Client: The target is a four-helix bundle protein from Luteitalea: MSTQPRDLTERSLQFSRDLLLFIEREQERRVFPPRLLDQLMRAGTSIGAQNAEADSAISRKHLLSLRARALQEATETQYWLKVLASADRSDSAESIQKLTGQASELVAILTTCVKRLRGQ

The starting design is a 69-residue minibinder: METKEEKELKELRKLAEERLKEHGIEFDEENQEVLEFLFRIFGKKGLPLDKIADIVIYVILGKPEKVDI

Co-folded model of the target and the binder:
């Protein structure tokens, strides 16, 4: 999967926006514990923060570190979305599925980036 | 008379409290809310209490970032 740095930053920024809207709605509905939603928000928005910082990386080693961190955050985000999906709430299911798809795309892209940077 | 679920919830709380104490963190009502939510979901799916406790701790402490890979 070939993705340019700016494209990855834009993808993760859009994910952050979609995630924050979802979190805001779920906080109003009070279905999920606030602390769990906070963990999802932190992990999910960190993906974009790491990718944005990566746009300014000055060495391959630094870039690898930032992409690896973004991958860890994307993987954690998938985990939290899986936890929410396990509650089997039909009223949240479509939104969770959409976010999960976006997080999975980020994981796939970041996995490829990390592999290439490690000397593949 | 305590139900099976009430006994398991108390055991889960003990597991979580022990692990948090190792980190100097007291178990509070917000953590109890997380614990009860996860027990309801994963207990029904048959996940062992030890594994549910792991997830509870992960939510409370957060997943530490790993930098060196």
């Amino acid at each position: 999967m070939s993705t340019q740095p700016r494209d990855l930053t834009e993808r993760s920024l859009q994910f952050s926006r979609d995630l924050l809207l979802f979190i805001e709605r779920e906080q109003e509905r009070r279905v999920f514990p606030p602390r769990l939603l906070d963990q999802l928000m932190r992990a999910g928005t960190s993906i974009g923060a790491q990718n944005a910082e990566a746009d300014s990386a000055i060495s391959r080693k630094h870039l690898l570190s930032l992409r690896a961190r973004a991958l860890q955050e994307a993987t954690e985000t998938q985990y939290w979305l899986k936890v929410l999906a396990s509650a089997d709430r039909s009223d949240s299911a479509e939104s969770i599925q959409k976010l999960t798809g976006q997080a999975s795309e980020l994981v796939a892209i970041l996995t490829t980036c990390v592999k290439r940077l490690r000397g593949q | 008379m305590e139900t099976k679920e009430e006994k398991e919830l108390k055991e889960l709380r003990k597991l979580a409290e022990e692990r948090l104490k190792e980190h100097g963190i007291e178990f509070d009502e917000e953590n109890q809310e997380v614990l009860e939510f996860l027990f309801r979901i994963f207990g029904k799916k048959g996940l062992p209490l030890d594994k549910i406790a792991d997830i509870v701790i992960y939510v409370i402490l957060g997943k530490p970032e790993k930098v060196d890979i």

Where do they meet?

Consultant: The binder's second helix lies across target F32, P33, R35, L36, V83, S86 and A87, with binder K45 forming a salt bridge to target D88. Its third helix reaches target Q39, Y79 and W80. All structures and outcomes here are computed predictions, not measurements. Each variant is compared with the baseline, the best design so far.

Client: Does the binder replacement I41Q improve, impair or maintain binding?

Consultant: It likely impairs it, by prediction. On helix 2, I41 rests against target S86 and A87, while glutamine keeps only A87. A long, flexible polar side chain may settle poorly against these small residues.

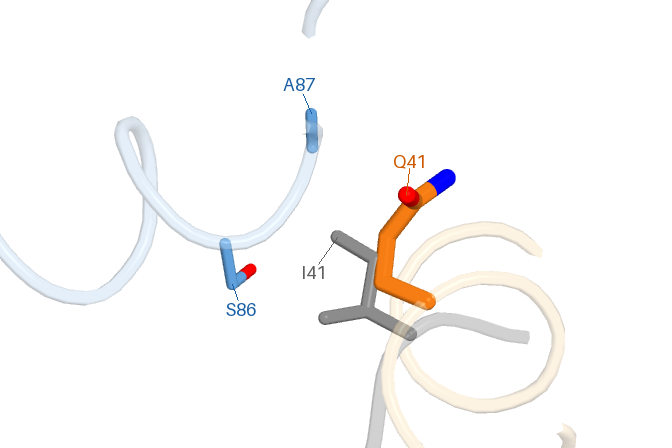
I41Q beside target S86 and A87, with the old side chain gray, the new one orange and target residues blue. These views use one predicted model apiece and draw its polar contacts as dashes; the text counts only contacts that most of the models share.

Client: Would V59A lose grip on the target?

Consultant: No, its predicted grip tightens, and it becomes the baseline. On helix 3, alanine gives up valine's packing against target R35 and L36 but keeps W80 and the backbone hydrogen bond to Q39. Less bulk may let the helix seat more comfortably.

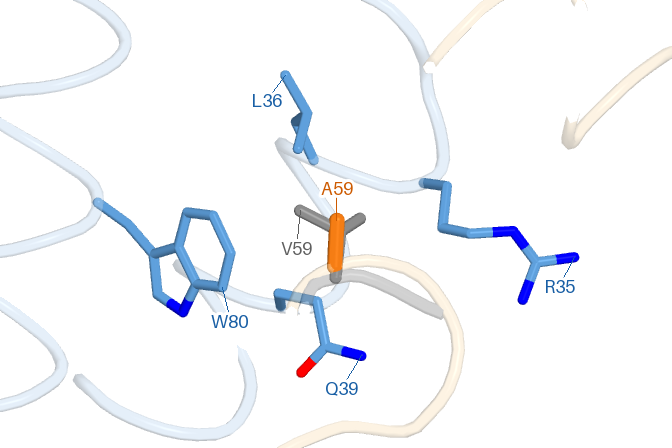
V59A with target R35, L36, Q39 and W80.

Client: True or false: E33R binds less tightly than the baseline.

Consultant: True, as modelled. E33 on helix 2 lies against target P33, which arginine only grazes. Binder D28 gains a salt bridge to target R35 and binder F37 reaches L84, but binder F42 and K45 leave target S86, and the D88 bridge breaks. The charge reversal may shift the whole helix.

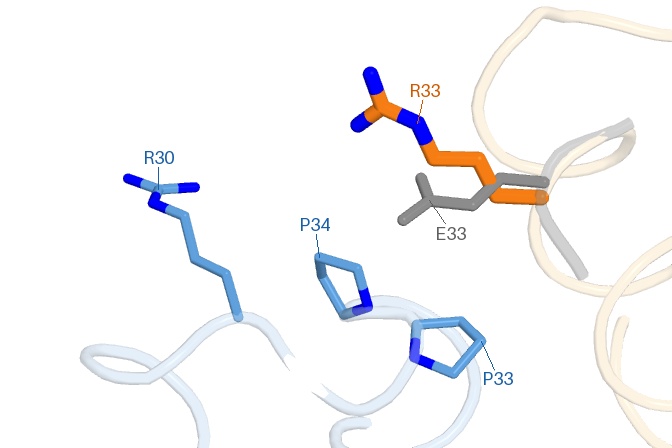
E33R with target R30, P33 and P34.

Client: Is binding stronger or weaker with I69L?

Consultant: Neither; it is predicted to be about equal, so I69 stays. Neither side chain makes lasting contact with the target from this position at the binder's tail end.

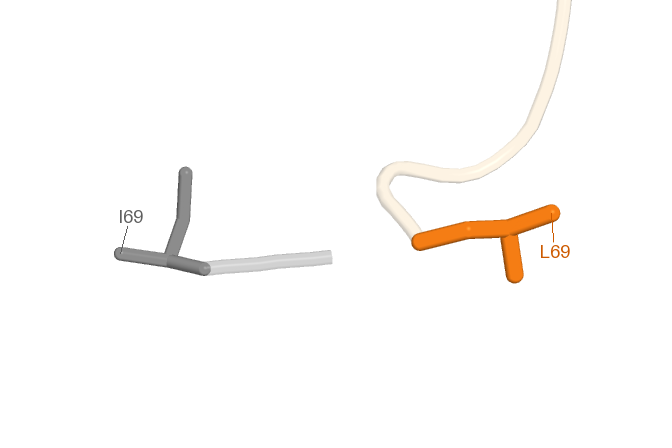
I69L, with the old binder laid onto the new pose and no target residue near enough to draw.

Client: What is your estimate for L38Y?

Consultant: Binding is predicted to suffer badly. L38 on helix 2 only brushes target L36 and V83, yet with tyrosine no reliable bound arrangement emerges. There may be no room for a large ring and its hydroxyl.

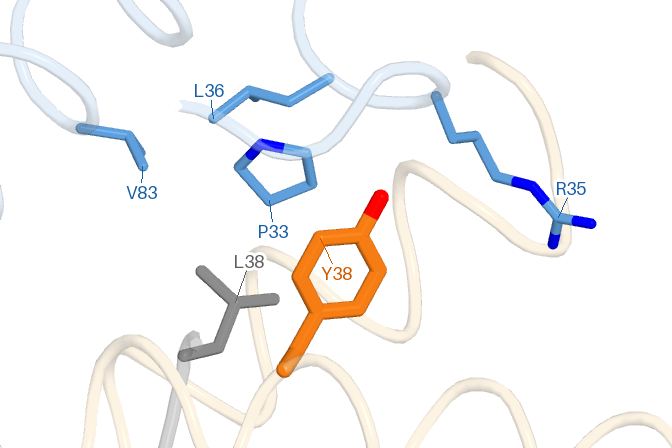
L38Y with target P33, R35, L36 and V83.

Client: Would V34A loosen the hold?

Consultant: Yes, the modelled hold loosens. Both side chains meet target R35 from helix 2, but the surrounding contacts change as with E33R, including the losses at target S86 and D88. Valine's bulk may help position the helix.

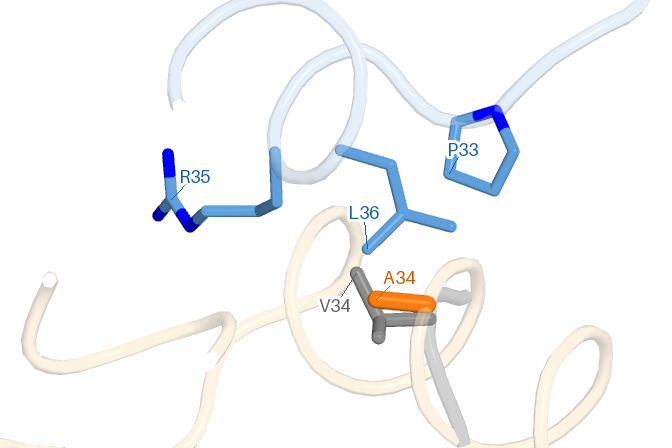
V34A with target P33, R35 and L36.

Client: True or false: Y58V binds less tightly than the baseline.

Consultant: True, and the predicted loss is large. In the baseline, Y58 on helix 3 spans target E76, Y79 and W80. Valine reaches only W80, and binder K45 loses its salt bridge. Leaving this largely aromatic patch uncovered is probably costly.

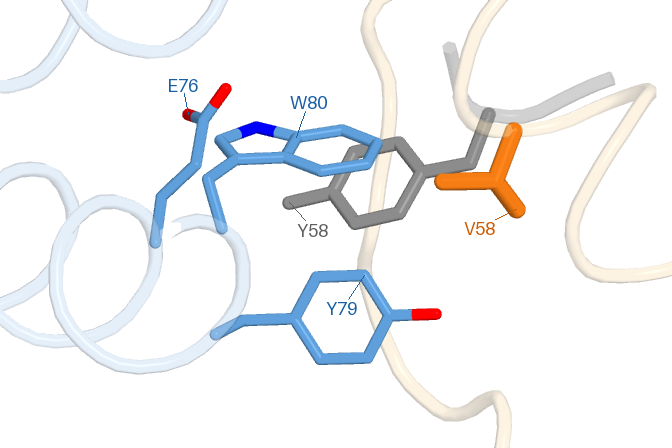
Y58V with target E76, Y79 and W80.

Client: Stronger or weaker with F42A and G62A together?

Consultant: Much weaker, by prediction. On helix 2, alanine loses the ring's contacts with target V83 and S86. In the loop, G62 skims target Q39, and alanine also skims R42 and E76. Binder V34 gains target L36, while the D88 bridge goes. Losing the ring is a plausible cause, but the replacements cannot be separated.

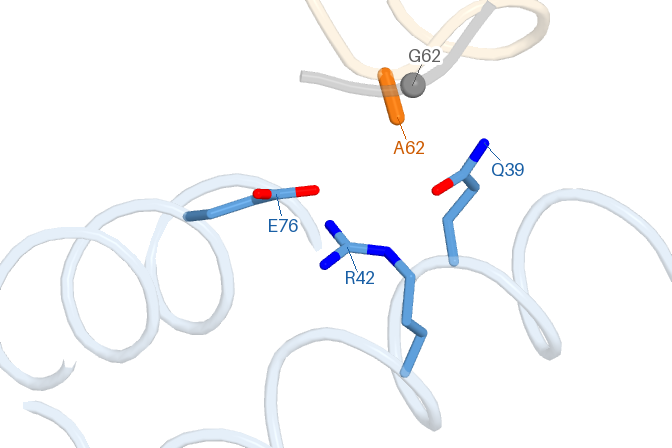
G62A with target Q39, R42 and E76.

Client: Does I41T improve, impair or maintain binding?

Consultant: It is expected to improve it, and it joins V59A in the baseline. Threonine keeps isoleucine's contacts with target S86 and A87, so contacts alone don't explain the gain. Unlike glutamine, both branch close to the backbone, and threonine's smaller, more polar form may suit the neighbouring serine.

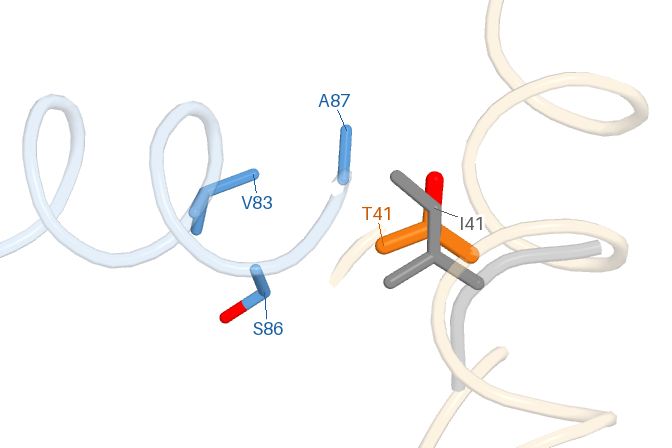
I41T with target V83, S86 and A87.

Client: If N31S were made, would the binder lose grip?

Consultant: No, the computed grip tightens, and S31 is carried forward. N31 on helix 2 now hardly reaches target R35, and serine has no stable contact. The backbone of binder A59 gains a hydrogen bond to R35. Binder E30 loses its salt bridge to R35, but also escapes the like charge of target D38. The shorter side chain may free the arginine to reach the backbone.

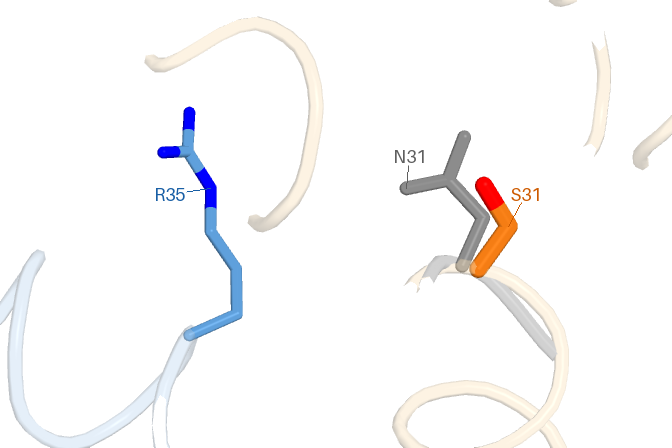
N31S with target R35.

Client: True or false: F37H with I69F binds less tightly.

Consultant: True, far less tightly in the prediction, with no dependable placement on the target. F37 on helix 2 nestles among target F32, P33, L36 and A87, whereas I69 has no settled partner. Polar histidine probably suits that greasy patch poorly, though I69F may contribute.

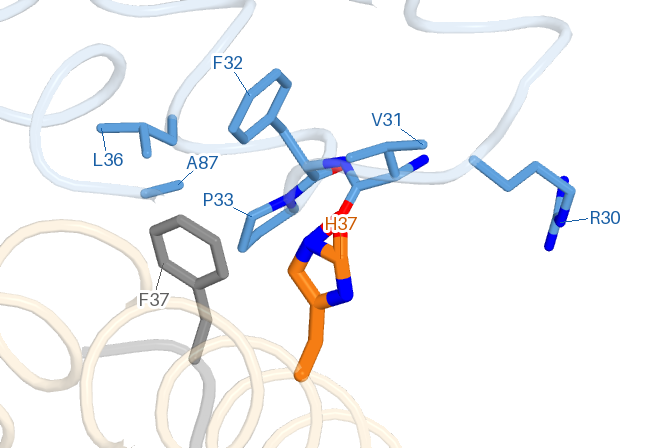
F37H with target F32, P33, L36 and A87 among the residues drawn.

Client: Which word fits E30D with Y58W, stronger or weaker?

Consultant: Weaker, as modelled. On helix 2, the shorter aspartate loses E30's packing against target R35. Tryptophan only brushes target Y79 and W80, where tyrosine sits firmly and also reaches E76. Binder V34 gains target L36, but either loss could outweigh that.

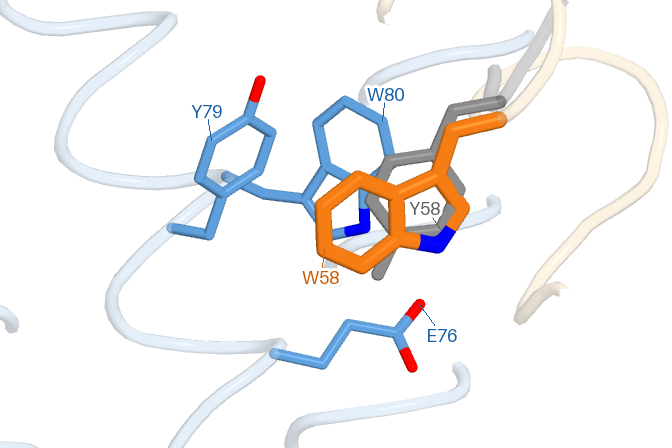
Y58W with target E76, Y79 and W80.

Client: How would you expect A59F to affect binding?

Consultant: It is predicted to impair it. Phenylalanine touches target R35, L36, Q39 and W80, but alanine's backbone hydrogen bonds to R35 and Q39 vanish, as does the one from binder I60 to R35. Binder Y58 also leaves target E76, although E30 regains its salt bridge. Bulk here seems to hold the backbone away.

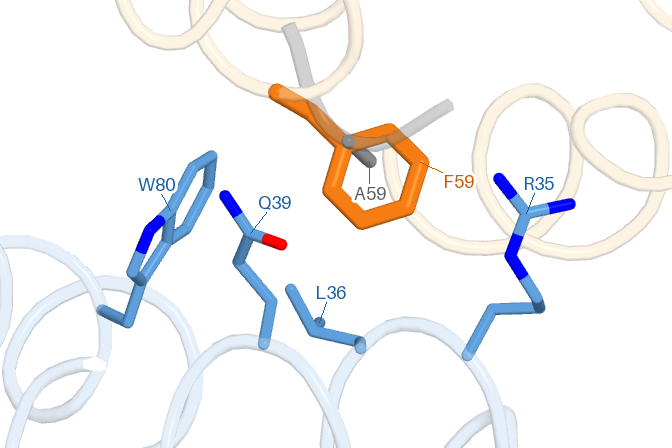
A59F with target R35, L36, Q39 and W80.

Client: Would I69L lose grip on the present baseline?

Consultant: No, the predicted grip stays about the same, and I69 remains. Leucine now rests on target Y79 and K82, where isoleucine has no lasting contact, but this brings no clear benefit.

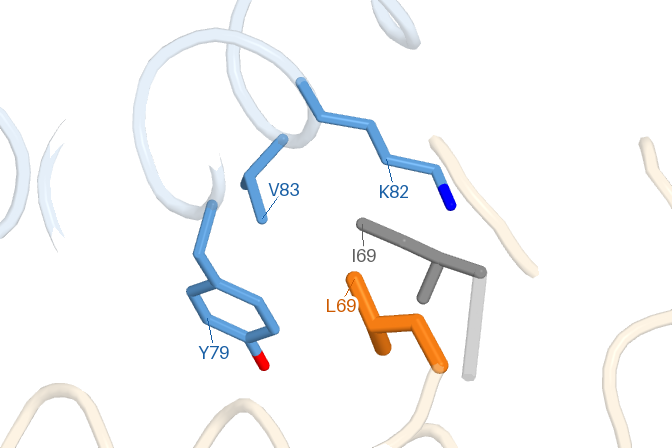
I69L with target Y79, K82 and V83.

Client: True or false: E30Y binds less tightly than the baseline.

Consultant: True, according to the prediction. Glutamate lies against target R35, while tyrosine finds no stable partner. A long, flexible acidic side chain probably suits that arginine better than a ring.

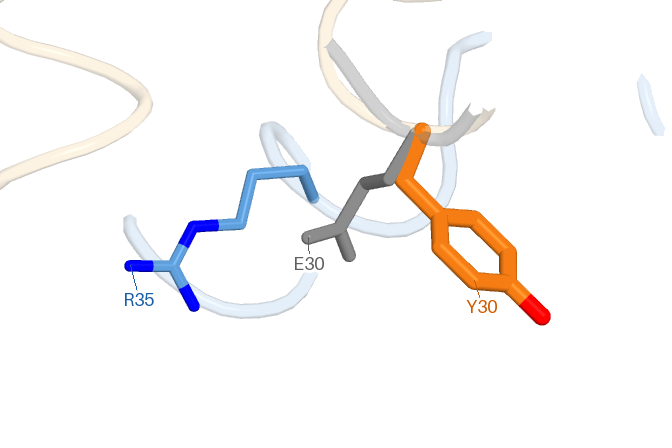
E30Y with target R35.

Client: Stronger or weaker with Y58G and K66F?

Consultant: Stronger, as computed, and both enter the baseline. Glycine gives up tyrosine's packing and merely grazes target W80, but binder P64 now covers E76, Y79 and W80. In the same loop, F66 lies against target T75, E76 and Y79, where lysine has no steady hold. The loop appears to take over the patch that Y58V leaves exposed, though neither replacement can be credited alone.

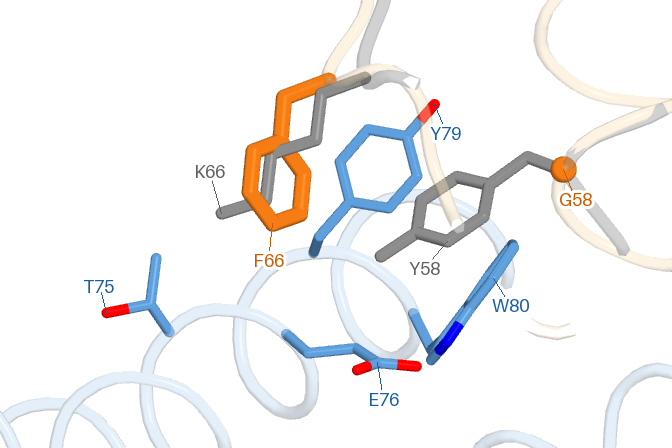
Y58G and K66F with target T75, E76, Y79 and W80.

Client: Which design is best overall?

Consultant: The one carrying N31S, I41T, Y58G, V59A and K66F, which is predicted to bind far better than the start, with a confidently modelled interface: METKEEKELKELRKLAEERLKEHGIEFDEESQEVLEFLFRTFGKKGLPLDKIADIVIGAILGKPEFVDI

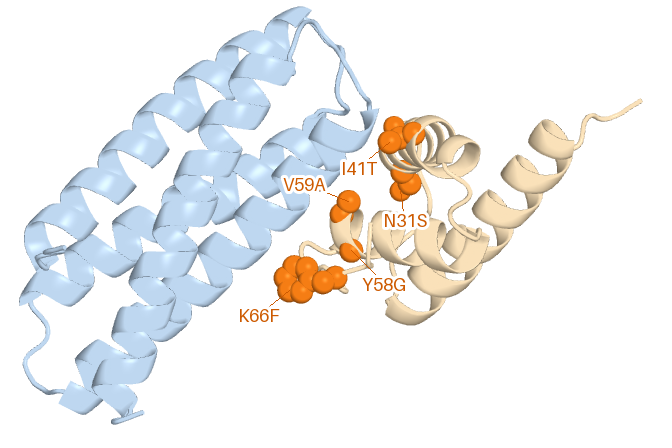
The final complex, with the target pale blue, the binder pale orange and side chains that differ from the start as orange spheres.

Client: What does this target want from a binder?

Consultant: Along binder helix 2, the predictions favor phenylalanines at 37 and 42 against the target's nonpolar surface, leucine at 38, valine at 34, compact threonine at 41 and small serine at 31. They also favor glutamates at 30 and 33, and K45 paired with target D88.

On helix 3, they favor a small residue at 59, with the nearby backbone hydrogen bonding to target R35 and Q39. Target E76, Y79 and W80 want cover from rings, supplied best here by binder P64 and F66 alongside G58.

They argue against bulky rings at binder positions 30, 38 and 59, arginine at 33, glutamine at 41, and removing an interface ring when nothing takes its place.